# Antibody variants against a DUF2283 domain-containing protein

The target was a DUF2283 domain-containing protein from Euryarchaeota.

Target sequence: MEISYDPKYDVMYIKFSDAKIVDTVEVDEGIIIDYGEHGEIVGIEIINASVRIKPKPLSEITIKIEEQAAP

Starting antibody Fv, with heavy (H:) and light (L:) chains each numbered sequentially: VH: EVQLVQSGAEVKKPGASVKVSCKASGYTFTKYSMHWVRQAPGQGLEWIGYILLRLGVITYARKFQGRVTMTADTSTSTVYMELSSLRSEDTAVYYCARADINVAGGFDYWGQGTLVTVSS VL: DVQVTQSPSSLSASVGDRVTITCRSSQSLQTIQRNNQLSWYLHKPGKAPQLLIYEASNRASGVPDRFSGSGSGTDFTLTISSLQPEDFATYYCQQLLYNPFTFGQGTKVEIK

In silico complex, binder last:
């Protein structure tokens, strides 16, 4: 999974795979989903990202995987 | 060769509905989107909406929401646009136009246009 | 809705003239995944619109090389390097990033 941000155009892209994009749908204002041939999500594009993801600039990403209780 | 052939001219009274057809040939119908665009006399081009045939996604411009219905028949490779509650300002030439799946190539093929006249 | 505004709304020119038409978008049409989602069309009365340029600068198949497009982000230009008799028409830009996919108001190029 790759997350890209272009500060010139204020666009974020979250890429989940290298599959060929065959369909593109804007699901909400400035949120665009790219689909592959089997209906899988290839990526998500967020336009005007700093406005939509307000609290702070992208400087750190934490991925928290919710654990089940360890034995 | 790619062709988009539209149904013939229509004359309607205010309050009526019109259904325009667009028959596609020469390409894999479900791999492209179909858009509808109109031009009123003396006016510019106005996008109405599209149907993304592969996923069955239909989107209308907000201005037409509630008055327009787009459908497709894949067995005949035909797209339909129905506009209801017609007004005189809906008088226009209506075009269907094909687009690449992600619209990157623009509207590369257009139908010949269908004149819809709404007269009081 | 994203507005695209053309300038000028009309112009008069002679065969052989260089013609420049501009299109300004209220929002950037360049993204990480999508390159400058702007197209240019030629439209004559009684005929279907014809695609000239896609992605701001790529000529559509069969379009003469006197037509060129340039620009990025919000500011775009269509140039006809040497106007021909068949080029007298109305030209439209269209943004193809945000639904609804809006057109400019058009630029009518008339014979002088």
């Amino acid at each position: 999974m790759e997350i890209s941000y272009d500060p010139k155009y204020d666009v974020m892209y979250i890429k989940f795979s290298d599959a060929k994009i065959v369909d593109t749908v804007e699901v909400d204002e400035g949120i665009i989903i790219d689909y592959g041939e089997h209906g899988e999500i290839v990526g998500i594009e967020i336009i005007n990202a700093s406005v939509r993801i307000k609290p702070k600039p992208l400087s750190e990403i934490t991925i928290k995987i919710e654990e089940q209780a360890a034995p | 060769e790619v062709q988009l052939v539209q149904s013939g001219a229509e004359v309607k009274k205010p309050g009526a509905s019109v259904k325009v057809s667009c028959k596609a040939s020469g390409y894999t119908f479900t791999k492209y989107s179909m858009h509808w665009v109109r031009q009123a006399p003396g006016q510019g081009l106005e996008w109405i909406g599209y149907i993304l045939l592969r996923l069955g996604v239909i989107t209308y411009a907000r201005k037409f929401q509630g008055r327009v219905t787009m459908t497709a028949d894949t067995s005949t490779s035909t797209v339909y646009m129905e506009l209801s509650s017609l007004r005189s300002e809906d008088t226009a030439v209506y075009y269907c136009a094909r687009a690449d799946i992600n619209v990157a190539g623009g509207f590369d093929y257009w139908g010949q246009g269908t004149l819809v006249t709404v007269s009081s | 809705d994203v507005q695209v505004t053309q300038s000028p709304s009309s112009l008069s020119a002679s065969v052989g003239d260089r013609v420049t038409i501009t299109c300004r978008s209220s929002q950037s049409l360049q993204t990480i995944q999508r390159n400058n989602q702007l197209s240019w069309y030629l439209h004559k009365p009684g005929k279907a619109p014809q695609l000239l340029i896609y992605e701001a600068s790529n000529r559509a198949s069969g379009v003469p090389d006197r037509f060129s497009g340039s620009g990025s982000g919000t500011d775009f230009t269509l140039t006809i390097s040497s106007l021909q008799p068949e080029d007298f028409a109305t030209y439209y830009c269209q943004q193809l990033l945000y639904n609804p996919f809006t057109f400019g108001q058009g630029t009518k190029v008339e014979i002088k």

All structures and binding effects described here were predicted by computation, and none was measured.

## CDR-H2 near target Thr24

The first variant carried H:Tyr50→Phe and came out behind its parent, the starting design, in the prediction. The tyrosine had only grazed target Thr24. Without its hydroxyl, the antibody could not be placed reliably on the target, so there were no new contacts to compare. So faint a contact did not explain the loss, and the tyrosine was kept.

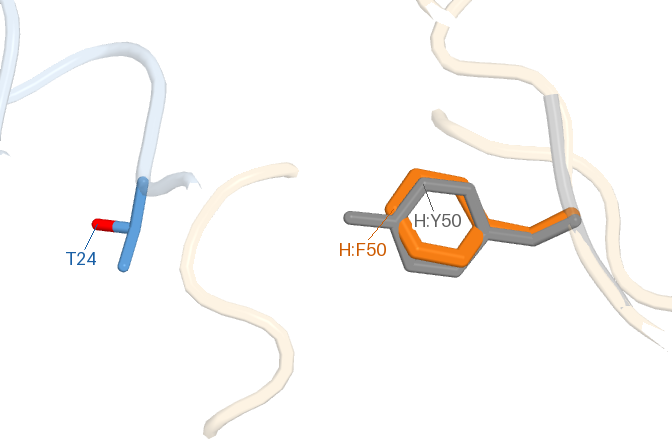
H:Tyr50→Phe is overlaid on the parent's pose near target Thr24, with the old side chain in gray, the new one in orange and the target in blue. Only one of the repeated predictions is pictured each time, with dashes for its possible hydrogen bonds; the text goes by what most predictions agree on, which may be fewer bonds.

## The light-chain loops at target Tyr9 and Ile47

L:Gln30→Phe, in CDR-L1, produced a large predicted gain. Glutamine had rested against Tyr9, in a loop of the target, and phenylalanine lay against both that residue and target Asp6. An aromatic ring offers a tyrosine a broader, less polar face than an amide does, which probably accounted for the improvement.

The surroundings adjusted as well. Framework residue L:Ser72 gained a hydrogen bond to target Tyr9, and H:Ile101 reached target Thr24, while L:Thr31 lost its hydrogen bond to target Glu45 and its packing with target Val11 and Ile47. This variant became the parent.

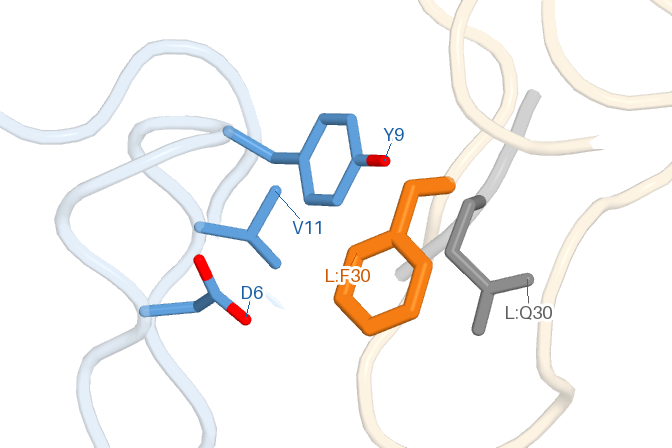
L:Gln30→Phe is shown with target Asp6, Tyr9 and Val11.

With L:Tyr98→Leu in CDR-L3, the antibody was more likely to bind, by the model. Tyrosine had brushed target Ile47 and Asn48, and leucine made similarly light contact with target Glu26, Gly30 and Ile47. Next door, L:Asn99 gained a backbone hydrogen bond to target Glu26, although L:Arg34 lost its hydrogen bond to target Thr24 and its salt bridge with target Asp34. The smaller side chain may have let the loop settle more comfortably, but the contacts gave no clear reason. The leucine was carried forward.

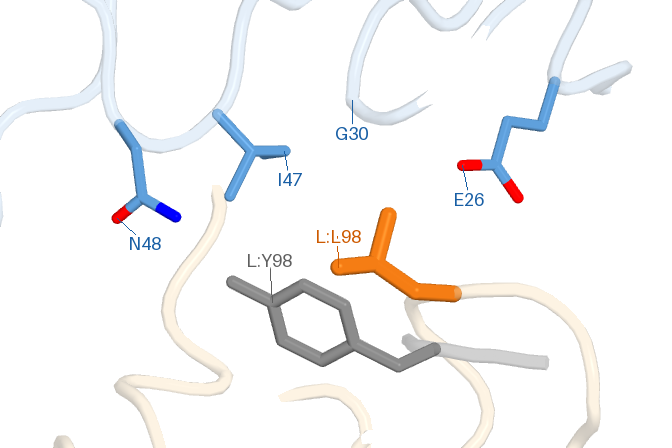
L:Tyr98→Leu is shown with target Glu26, Gly30, Ile47 and Asn48.

L:Phe30→Tyr left the prediction essentially unchanged. Either ring lay against target Tyr9, and the added hydroxyl found no partner on the target, suggesting that the ring itself was the useful feature. The parent kept phenylalanine.

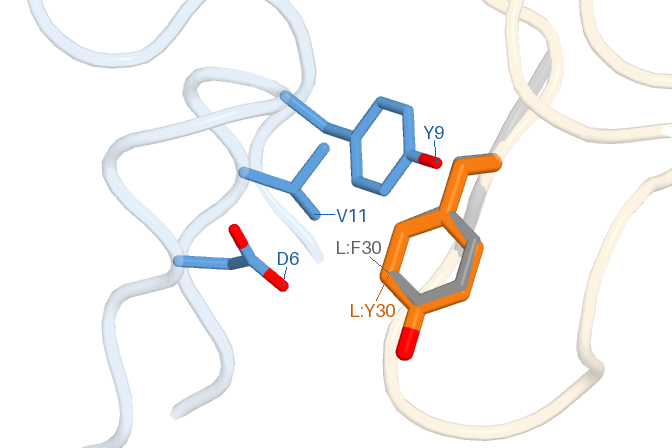
L:Phe30→Tyr appears beside target Asp6, Tyr9 and Val11.

## CDR-H3 and CDR-L1 at target Lys20 and Glu45

The next variant combined H:Asn102→Glu, H:Ala104→Gly and L:Thr31→Ser, and it came out ahead in the prediction. In CDR-H3, H:Asn102 had formed a hydrogen bond to the backbone of target Ile21, whereas glutamate made a salt bridge with the neighboring loop residue, target Lys20. Neither alanine nor glycine at H:104 touched the target consistently. At L:31, threonine's packing against target Glu45 gave way to a hydrogen bond from serine, and L:Leu98 also settled against target Glu26 and Ile47.

Both the charge pair and the hydroxyl-to-carboxylate bond were plausible contributors, but the gain could not be assigned to any one mutation. All three passed into the new parent.

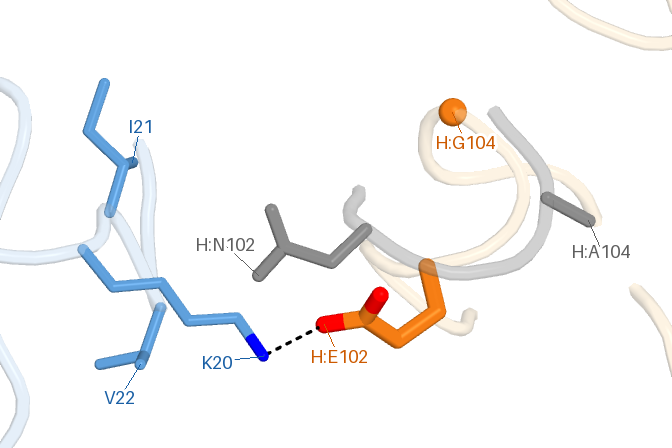
H:Asn102→Glu and H:Ala104→Gly are shown with target Lys20, Ile21 and Val22.

## CDR-L1 along the target's strands and loops

L:Ile32→Asn came out level with the parent in the prediction. Isoleucine had covered a patch of strand formed by target Ser4, Val11, Met12 and Tyr13. Asparagine packed only against Tyr13 of that patch, but preserved the backbone hydrogen bond to target Glu45. The main-chain interaction may therefore have mattered more than the breadth of nonpolar contact. Isoleucine stayed.

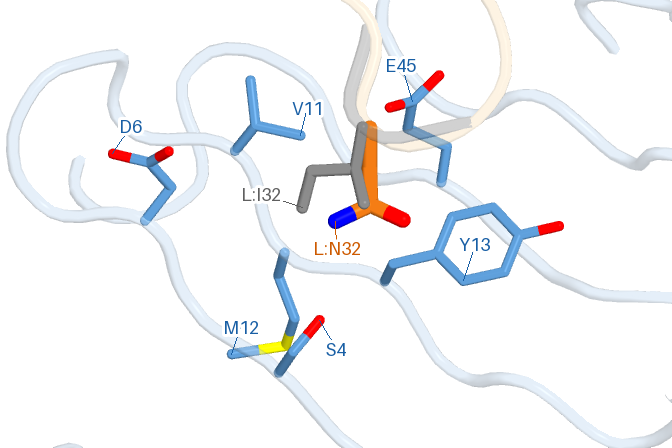
L:Ile32→Asn is shown among target Ser4, Asp6, Val11, Met12, Tyr13 and Glu45.

A predicted loss followed L:Arg34→Thr. Arginine had leaned on target Thr24, whereas threonine made no lasting contact with the target, and L:Ile32 also drew away from target Ser4. The short, branched side chain probably could not span the gap. It also removed a positive charge near target Asp34 and Glu45, the arginine's salt-bridge partners in the starting design, though not in this parent. Arginine was retained.

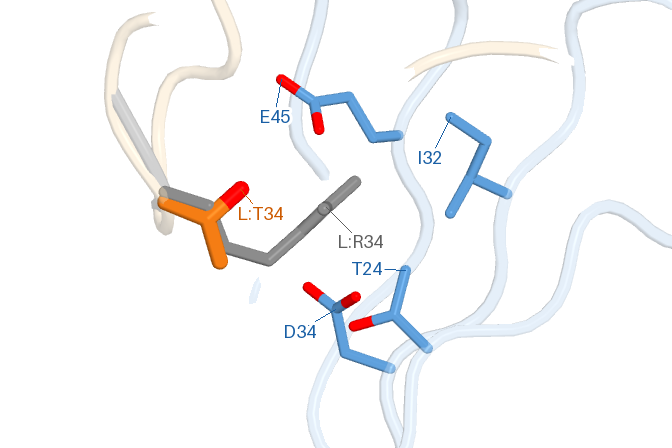
L:Arg34→Thr is shown with target Thr24, Ile32, Asp34 and Glu45.

L:Phe30→Tyr was tried again, now in the current parent, and brought no appreciable predicted change. As before, both rings met target Tyr9, so the intervening mutations had apparently created no role for the hydroxyl. Phenylalanine remained.

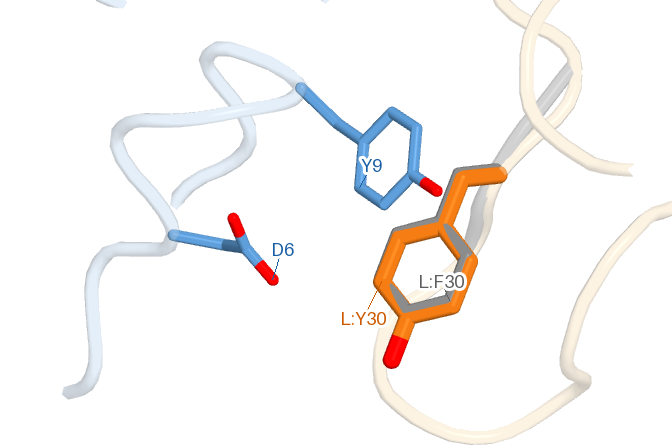
L:Phe30→Tyr is drawn next to target Asp6 and Tyr9.

## Both chains along target Asp23 to Glu26

Together, H:Leu52→Gly, L:Arg34→Phe and L:Asn99→Ser made the antibody less likely to bind, by the model. Glycine gave up the leucine's packing against target Asp23, and nearby H:Arg54 lost its salt bridge to the same aspartate. The light chain, in contrast, added contacts. Phenylalanine reached target Ile21 and Asp34 as well as Thr24, serine supplemented the backbone hydrogen bond to target Glu26 with one from its side chain, and L:Ile32 touched target Asp6.

These additions may have been outweighed by the disruption in CDR-H2 or by placing a nonpolar ring against an acidic residue. The parent was unchanged.

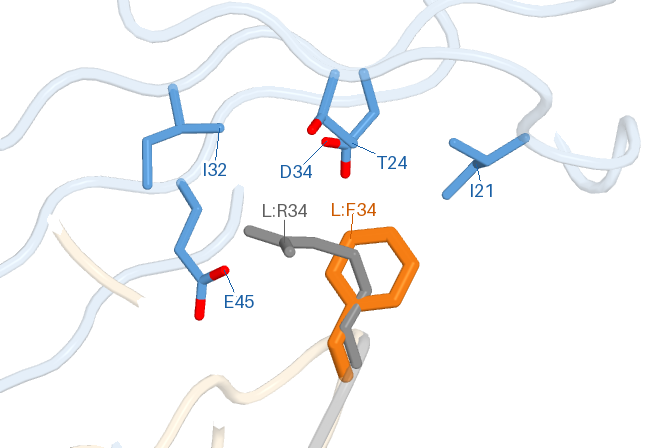
L:Arg34→Phe is shown with target Ile21, Thr24, Ile32, Asp34 and Glu45.

The combination of H:Tyr50→Gly, L:Arg34→Lys and L:Leu98→Val fell behind in the prediction. Glycine removed the tyrosine's glancing contact with target Thr24 and Val25. Lysine maintained the packing against target Thr24 and formed salt bridges with target Asp34 and Glu45. Valine still met target Glu26 but no longer reached Ile47, and L:Gln27 lost a hydrogen bond to target Asn48.

Lysine looked chemically well suited to its site, so the cost may have come from the other mutations, especially as H:50 had already been sensitive to change. The effects could not be separated, and none of the three was kept.

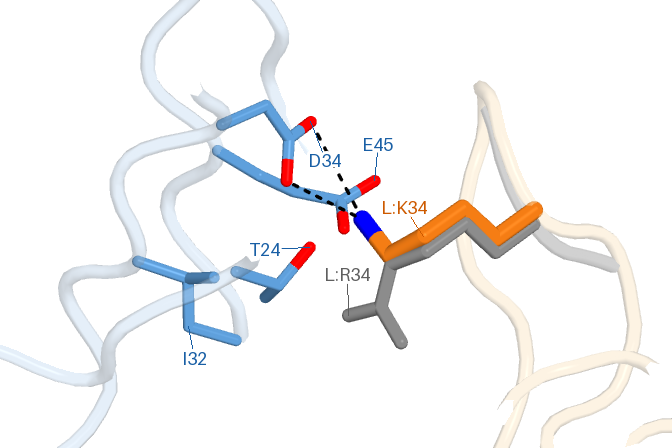
L:Arg34→Lys appears with target Thr24, Ile32, Asp34 and Glu45.

H:Leu52→Arg, H:Val57→Ile and L:Arg34→Tyr jointly gave a large predicted loss. The new arginine lay against target Asp23, as leucine had, and added a hydrogen bond to the backbone of target Val22. Isoleucine preserved the valine's contact with target Val25, and tyrosine replaced packing against target Thr24 with a hydrogen bond.

H:Arg54, however, lost both its packing and its salt bridge with target Asp23. A second arginine so close by may have crowded or repelled it, although the loss of charge at L:34 could also have contributed. The variant was set aside.

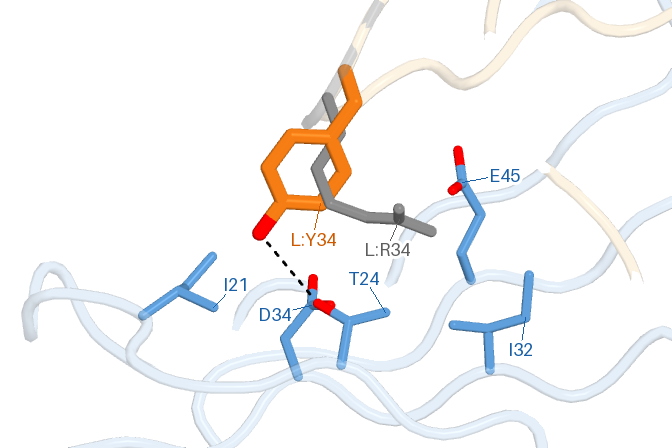
L:Arg34→Tyr is shown with target Ile21, Thr24, Ile32, Asp34 and Glu45.

## CDR-L1 at target Tyr9 and Tyr13

A variant bearing L:Phe30→Gln, L:Ile32→Phe and L:Gln33→His was less likely to bind than the parent, by the model. Glutamine at L:30 still touched target Tyr9, but the hydrogen bond from L:Ser72 to that tyrosine disappeared. Phenylalanine at L:32 kept the backbone hydrogen bond and traded packing against target Met12 for Asp6 and Glu45. Histidine at L:33 held on to target Tyr13 but lost Ile21. Reversing the earlier favorable mutation at L:30 was the simplest explanation, though the other two may have shared in the loss. The parent stood.

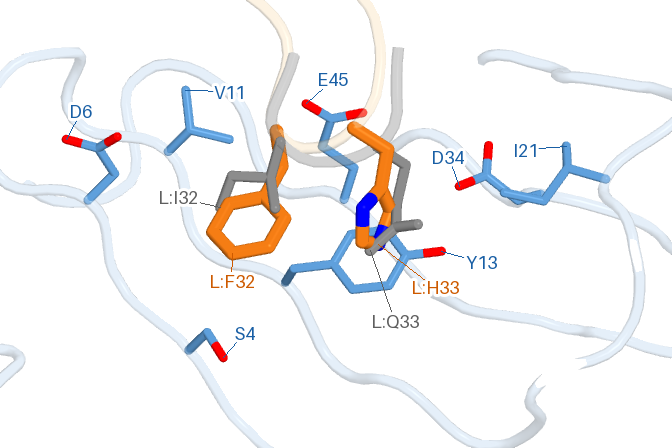
L:Ile32→Phe and L:Gln33→His are shown with target Ser4, Asp6, Val11, Tyr13, Ile21, Asp34 and Glu45.

With L:Phe30→Trp, L:Ile32→Thr and L:Asn99→Ile, there was neither a predicted gain nor a loss. Tryptophan took the place of phenylalanine against target Tyr9. Threonine's packing narrowed to target Tyr13, but it bonded to target Glu45 through its hydroxyl as well as through the backbone. Isoleucine at L:99 preserved the backbone hydrogen bond to target Glu26. Unless opposing effects cancelled, these positions seemed tolerant as long as the ring and the backbone bonds survived. The mutations were not adopted.

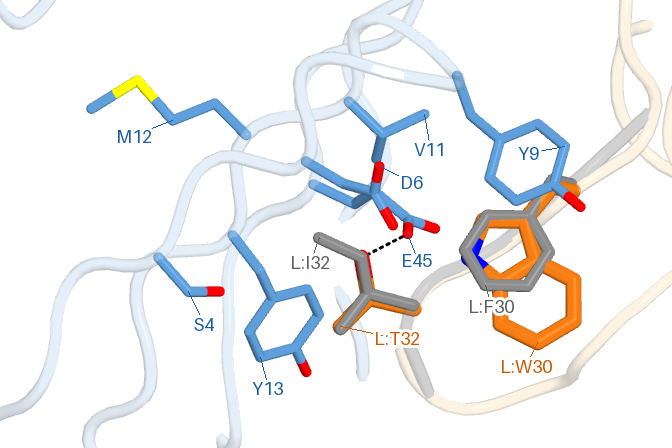
L:Ile32→Thr and L:Phe30→Trp are shown with target residues including Tyr9, Val11, Tyr13 and Glu45.

L:Phe30→Pro came out behind in the prediction. Proline remained in contact with target Tyr9, while in CDR-L3 the packing against target Glu26 shifted from L:Leu98 to L:Asn99. Merely touching the tyrosine was apparently insufficient: proline lacks a broad aromatic face, and its restricted backbone may also have altered the loop. Phenylalanine was kept.

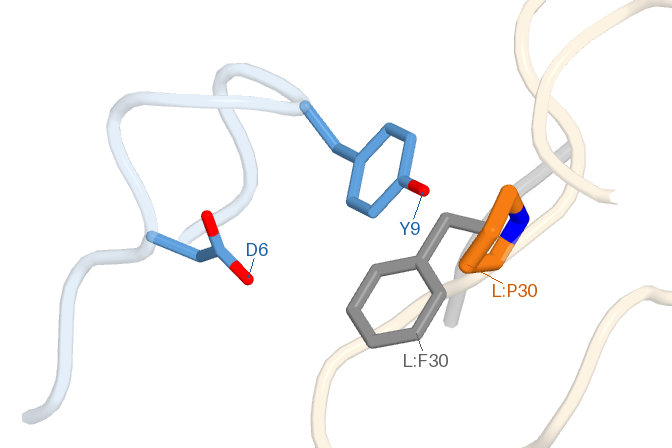
L:Phe30→Pro is shown beside target Asp6 and Tyr9.

## The acidic sites at target Asp23 and Glu45

Combining H:Leu52→Tyr, L:Phe30→Tyr and L:Ser31→Thr led to a predicted loss. Tyrosine at H:52 kept the packing against target Asp23 and added a hydrogen bond, but H:Arg54 ceased to pack there. Tyrosine at L:30 reached target Val11 in addition to Tyr9. Threonine exchanged the serine's hydrogen bond to target Glu45 for packing, while L:Gln33 gained a backbone hydrogen bond to that glutamate and L:Ile32 met target Asp6.

Because tyrosine at L:30 had been neutral alone, the mutations at H:52 and L:31 were the likelier causes. The parent was retained.

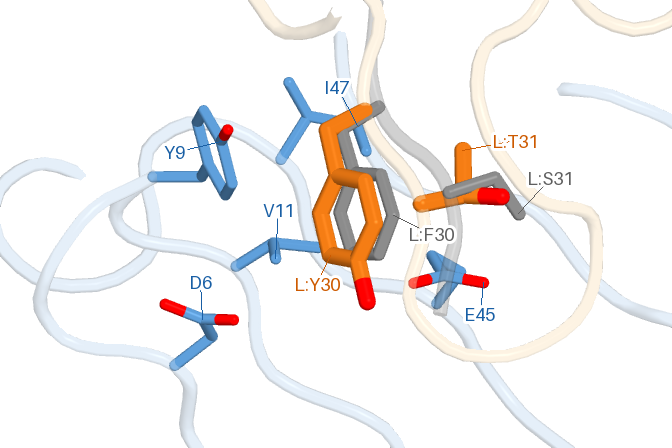
L:Phe30→Tyr and L:Ser31→Thr are shown with target Asp6, Tyr9, Val11, Glu45 and Ile47.

H:Leu52→Asn was about as likely to bind as the parent, by the model. A hydrogen bond to target Asp23 replaced the leucine's packing, and H:Arg54 was undisturbed. Asparagine is close to leucine in size, which suggested that fit mattered more than polarity here. Leucine stayed in place.

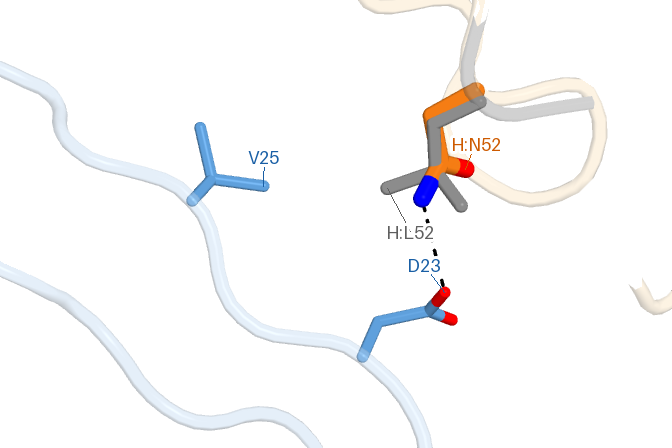
H:Leu52→Asn is drawn with target Asp23 and Val25.

For L:Ser31→Asn, the outcome was a predicted loss. Asparagine kept a hydrogen bond to target Glu45 and also packed against it, and L:Phe30 gained contact with target Val11. The contacts did not explain the result, although the larger amide may have fitted the loop less easily. Serine was retained.

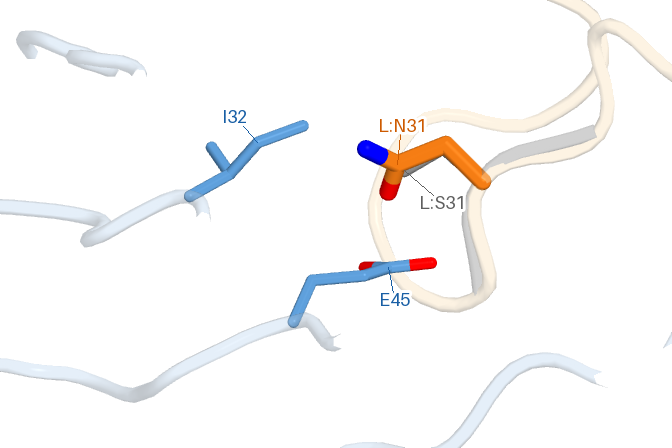
L:Ser31→Asn is shown with target Ile32 and Glu45.

## The interface as a whole

The best design carried H:Asn102→Glu, H:Ala104→Gly, L:Gln30→Phe, L:Thr31→Ser and L:Tyr98→Leu. It came out far ahead of the starting antibody in the prediction, and its interface was modelled with confidence.

Sequence of the best design: VH: EVQLVQSGAEVKKPGASVKVSCKASGYTFTKYSMHWVRQAPGQGLEWIGYILLRLGVITYARKFQGRVTMTADTSTSTVYMELSSLRSEDTAVYYCARADIEVGGGFDYWGQGTLVTVSS VL: DVQVTQSPSSLSASVGDRVTITCRSSQSLFSIQRNNQLSWYLHKPGKAPQLLIYEASNRASGVPDRFSGSGSGTDFTLTISSLQPEDFATYYCQQLLLNPFTFGQGTKVEIK

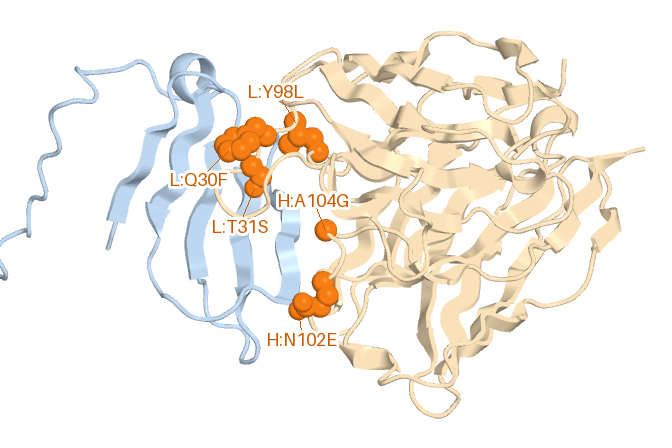
The whole complex is shown with the target in pale blue, the antibody in pale orange and the side chains that differ from the start as orange spheres.

In the light chain, the predictions most clearly favored an aromatic ring at L:30 against target Tyr9, with phenylalanine and tyrosine doing equally well. They also favored the long, positively charged arginine at L:34 beside target Thr24, and leucine at L:98 against target Glu26 and Ile47. A small hydrogen-bond donor at L:31 suited target Glu45. Positions L:32 and L:99, which bonded through the backbone, appeared to allow more choice of side chain.

In the heavy chain, the predictions favored tyrosine at H:50 and a medium-sized residue at H:52 that left H:Arg54 paired with target Asp23, alongside the nonpolar contacts of H:Leu55, H:Val57 and H:Ile101. Glutamate at H:102, facing target Lys20, was favored as part of a set with H:Gly104 and L:Ser31.

The choices to avoid, by the model, were glutamine or proline at L:30, asparagine at L:31, threonine at L:34 and phenylalanine at H:50. On the weaker evidence of combined mutations, so were aromatic residues at L:34 and very small or bulky residues at H:52.